# Substitutions in a minibinder against a putative 3-oxoacyl-[acyl-carrier-protein] reductase

The starting design was a 66-residue helical minibinder that laid its second helix against a putative 3-oxoacyl-[acyl-carrier-protein] reductase from Alphaproteobacteria.

Target sequence: MTERSSSRLAGRHILITGAASGIGLATATRFAAEGAKLALLDRDREGLERIACRFGAHFEVVDLLDEAQIAQAVARSVAVLGALDGVVNVAGIGGDMQRLEDIDSATWRRVVDVNLTAPFLVMREALPHLRKAKEATVVNISSGQGLMPSTPGMGSYCASKGGLVMFSKAMALELAPTIRVNVVCPGVVDTPLLPPSMSEAAKRPESPYALKRVGEASEIADAILFLTSGESSFVTGIAMSVDGGRVYH

Starting design: MKDVYQYALDAIESGDRNAIFMSLLILQEYILSQPDPKEERAKVTDMLGVFKNDKVAKRAREVLAQ

On binder helix 2, F21 rested on the target's G94, G95, M97, M154 and Y157, I26 met the target's nonpolar V188, L194 and M198, and E29 formed a salt bridge with target R246. The binder's N-terminus lay by target P195 and S197, while helix 4 reached target M97, R99 and D102.

All structures and effects on binding described here were computed, with none measured experimentally. Each round altered the binder, starting from and being compared with the best design so far.

## Helix 2 and the flanking loops

In round 1, F21L with S33F was predicted to impair binding severely. Leucine lost the ring's contacts with target M97, M154 and Y157. At the far end of helix 2, the new phenylalanine pressed against target M198, A202 and Y209, and a backbone hydrogen bond to target R204 disappeared. The binder shifted, perhaps because bulk had moved from one end of the helix to the other.

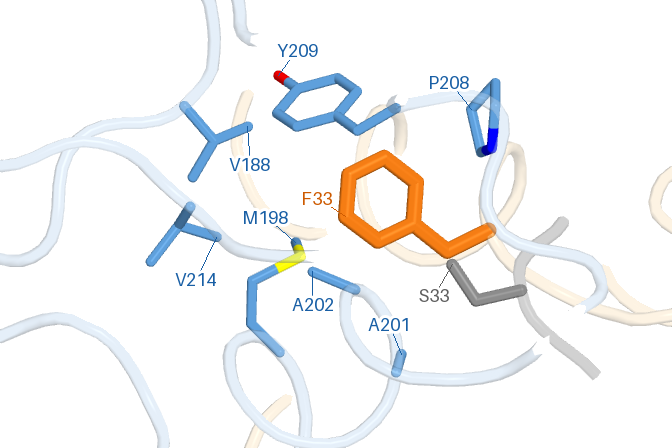
S33F near target M198, A202 and Y209, with the old side chain gray, the new one orange and target residues blue. Only one of the repeated predictions is pictured each time, with dashes for its possible hydrogen bonds; the text goes by what most predictions agree on, which may be fewer bonds.

Round 2 combined Y7F, L25Y and V56L, which were expected to make little difference and were not kept. In mid-helix 2, Y25 reached beyond target M154 to Q145 and V188, but binder V4 lost its backbone hydrogen bond to target S197. Position 7 stayed on target P195, and position 56 had no lasting contact.

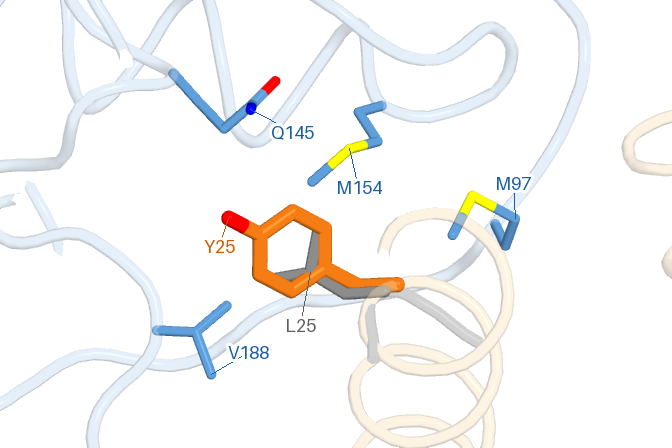
L25Y beside target Q145, M154 and V188.

N18D, Y30L and Q66W, in round 3, were expected to hurt. Binder D18 gained a salt bridge to target R110, and the terminal tryptophan spread over target M97, Q98, R99, P152 and G153. The smaller L30 lost target A201, a loss of packing that may have helped outweigh those gains.

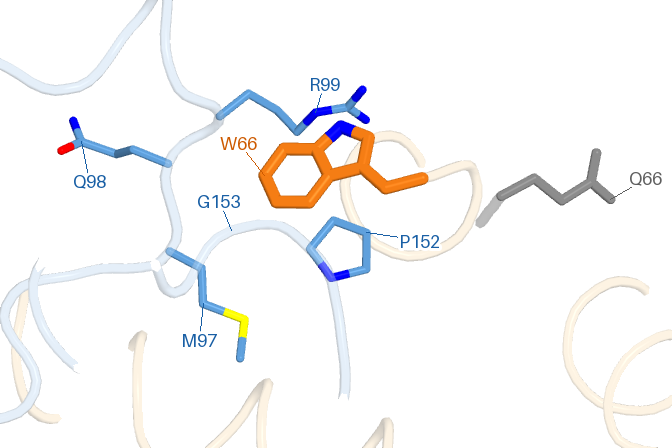
Q66W with target M97, R99 and P152.

Round 4 paired M22F with L25Y and was predicted to improve binding. Whereas M22 had made no persistent contact, F22 lay against target I93, G94 and Y157, where glycine leaves room for a flat ring. Y25 again added target Q145 and V188. Since L25Y had been part of a neutral set, F22 seemed the likelier contributor, although neither was tested alone. Both were carried forward.

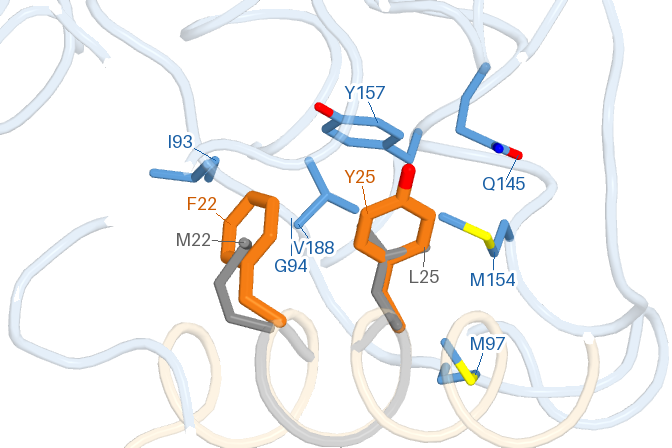
M22F and L25Y among target I93, G94, Q145, Y157 and V188.

The round 5 substitutions, D3S, F22L and Y25F, were predicted to impair binding. Leucine gave up the packing of F22, and serine in the N-terminal loop lost the hydrogen bonds from D3 to target S197. F25 kept the tyrosine's packing partners, suggesting that the cost lay elsewhere.

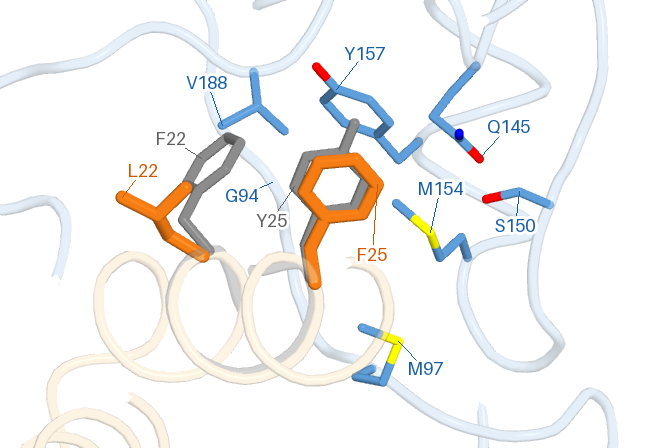
F22L and Y25F near target G94, Q145, M154 and Y157.

In round 6, S14E, F22D and K38E were expected to hurt greatly. The binder could not be placed reliably, so its new contacts were unknown. Only position 22 had steadily touched the target, and burying a carboxylate in place of its ring was plausibly costly.

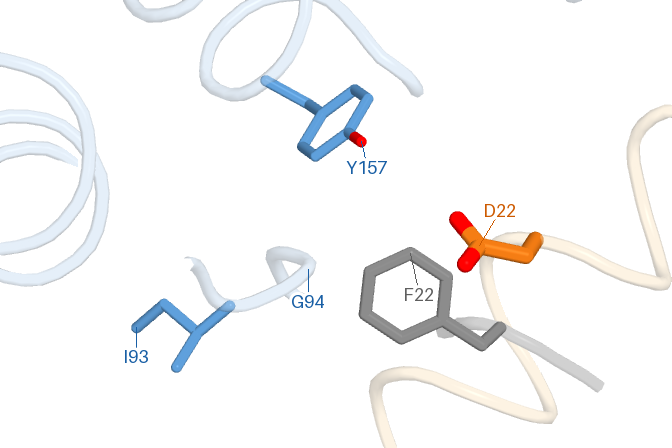
F22D with target I93, G94 and Y157.

D3K and L32P followed in round 7 and were predicted to impair binding sharply. Again, no dependable binding arrangement emerged. D3 had hydrogen-bonded to target S197, whereas L32 had only grazed the target. Proline, lacking a backbone NH, may have disrupted helix 2.

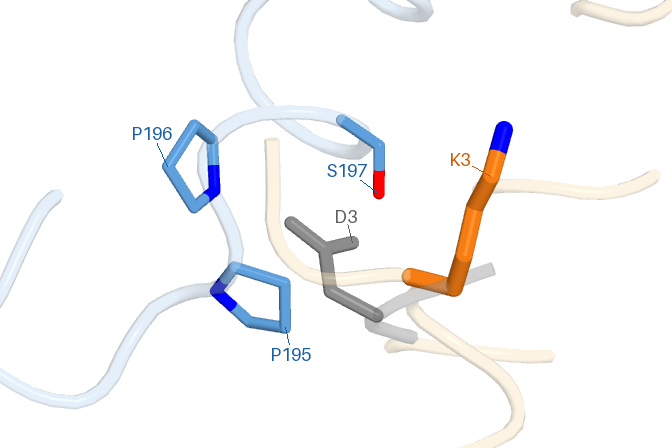
D3K by target P195, P196 and S197.

## Helix 4 and the interface rim

Round 8 introduced T45V, R59K and E62K, a set expected to help. On helix 4, E62 had sat near the like-charged target D102, whereas K62 formed salt bridges with target E101 and D102. Turning repulsion into attraction was the likeliest explanation, since K59 kept the arginine's packing on target Q98 and D102 and position 45 stayed off the interface. All three were retained.

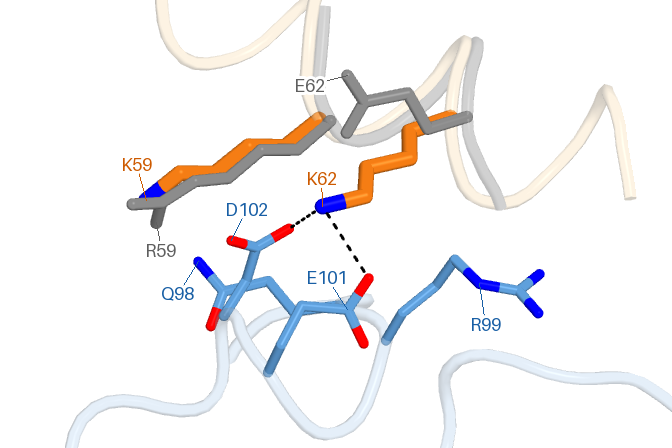
R59K and E62K with target Q98, R99, E101 and D102.

Together, L9K, Q34M and L64F were predicted to improve binding in round 9. In the loop after helix 2, M34 settled against target R204, which glutamine had only brushed. F64 grazed target M97, and K9 made no regular contact. Elsewhere, binder Q28 gained a hydrogen bond to the backbone of target P152, while binder D3 lost its bonds to target S197. No single cause stood out, and all three entered the best design so far.

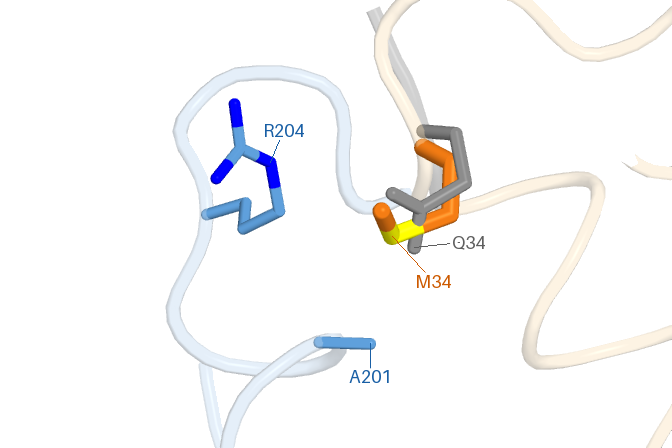
Q34M near target A201 and R204.

## The target surface around L194 and M198

For round 10, K2L, I26Q and S33D were expected to hurt substantially. Q26 put a polar amide against target L194 and M198 and lost target V188, as did binder Y25 and E29. D33 gave up the serine's fit against target A201 and S207, while position 2 contributed little before or after. Either helix 2 substitution could have loosened the packing.

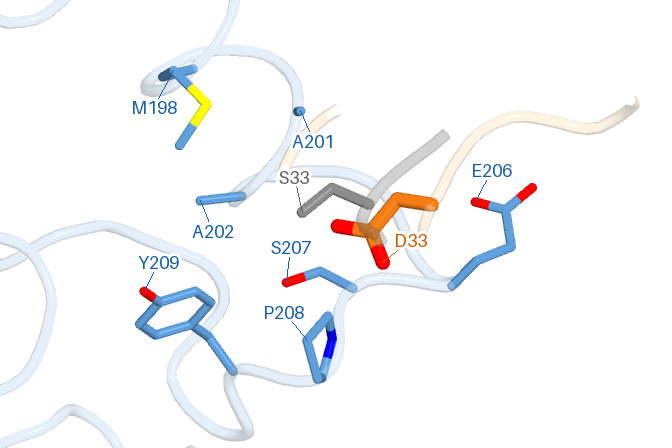
S33D among target A201, S207 and P208.

Round 11, comprising I26A and A60V, was predicted to impair binding. Alanine lost target V188 and scarcely reached target L194 and M198, whereas position 60 still only skimmed target M97. This suggested that the nonpolar patch needed a side chain large enough to cover it.

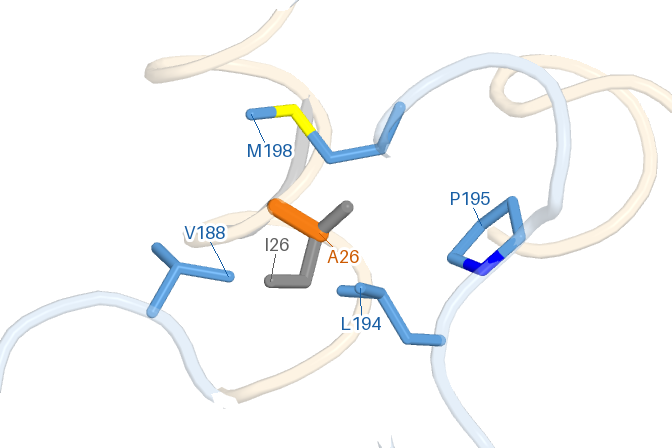
I26A with target V188, L194 and M198.

With D3E and Y7V in round 12, predicted binding was essentially unchanged, and neither was adopted. The longer E3 lay along target P195 and P196 and hydrogen-bonded to the backbone of target S197. On helix 1, V7 kept target P195 but lost target L193, so gain and loss may have cancelled.

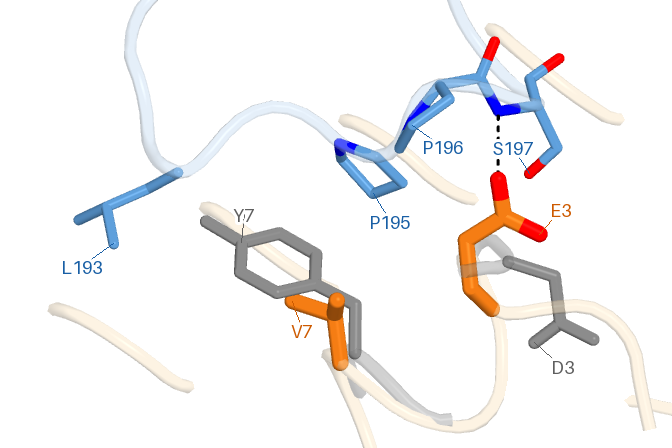
D3E and Y7V beside target L193, P195, P196 and S197.

## The target's M97 loop and the length of helix 2

R17D, A60S and V63A were expected to hurt in round 13. At the start of helix 2, aspartate replaced a salt bridge to target D96 with a close pair of negative charges. On helix 4, A63 lost most of the valine's packing around target M97 and P152. A new hydrogen bond from S60 to the backbone of target M97 apparently did not compensate.

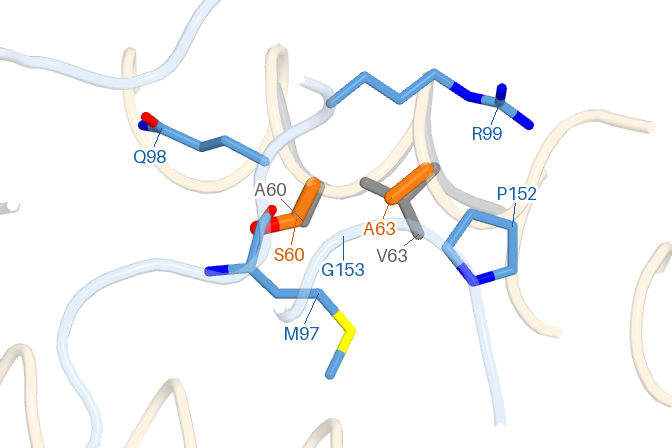
A60S and V63A near target M97, R99, P152 and G153.

Round 14 tested R17Y, S33W and K59Y, which were predicted to impair binding severely. Y17 forfeited the salt bridge to target D96, and Y59 kept the lysine's partners. W33 reached widely, including to target M198, Y209 and V214, but binder Y25 and E29 lost target V188. The bulky ring may have wedged helix 2 away.

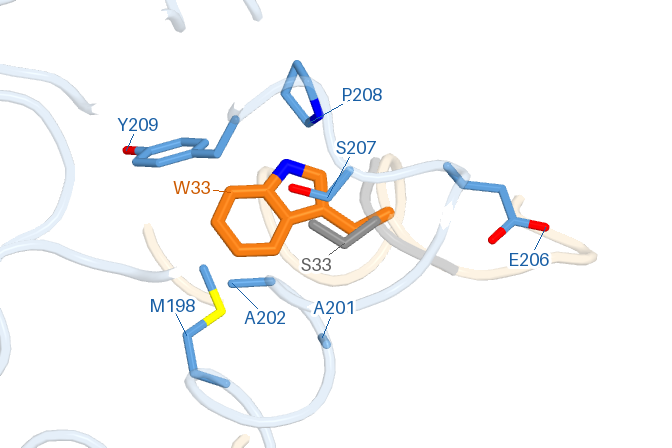
S33W among target M198, A201, P208 and Y209.

In round 15, F21Y with K62H was expected to hurt greatly. Y21 kept the phenylalanine's neighbours, although binder F22 lost target Y157. H62 exchanged the salt bridges to target E101 and D102 for packing and a hydrogen bond. A buried hydroxyl and weaker charge pairing were possible costs, but the contacts did not fully explain so large an effect.

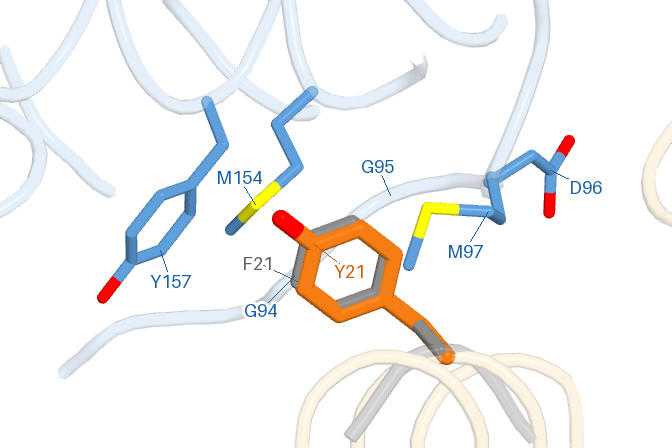
F21Y with target G94, M97, M154 and Y157.

Y25M, L32D and M34L, in round 16, were predicted to impair binding. M25 held target M154 but lost target Q145 and V188, and L34 largely withdrew from target R204. These losses seemingly outweighed a new salt bridge between binder D32 and target R246.

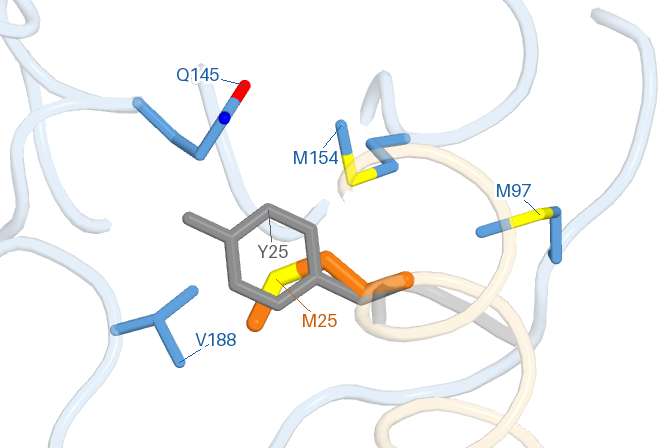
Y25M beside target Q145, M154 and V188.

## The whole interface

The best design overall came from round 9 and carried L9K, M22F, L25Y, Q34M, T45V, R59K, E62K and L64F. It was predicted to bind far better than the starting design, with a confidently modelled interface.

Final design: MKDVYQYAKDAIESGDRNAIFFSLYILQEYILSMPDPKEERAKVVDMLGVFKNDKVAKKARKVFAQ

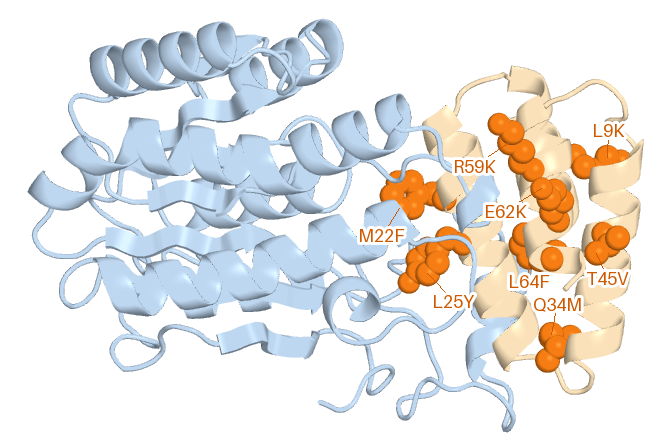
The final complex, with the target pale blue, the binder pale orange and side chains that differ from the start as orange spheres.

Because substitutions came in groups, preferences at single positions remained inferences. The predictions favored a central binder helix with phenylalanines at 21 and 22 over target G94 and Y157, an aromatic ring at 25 spanning target Q145, M154 and V188, and a substantial nonpolar residue such as isoleucine at 26. Binder Y30, M34 and V63 extended the packing. Around this core, they favored complementary charge: R17 facing target D96 and K62 facing target E101 and D102, with the unvaried E29 paired to target R246.

The predictions disfavored sets that placed leucine or tyrosine at binder position 21, removed the rings at 22 or 25, shrank 26 or 63, or made 26 polar. They also argued against an acid at 17, proline within helix 2, and bulky or acidic replacements for the small S33, even when a larger side chain touched more of the target.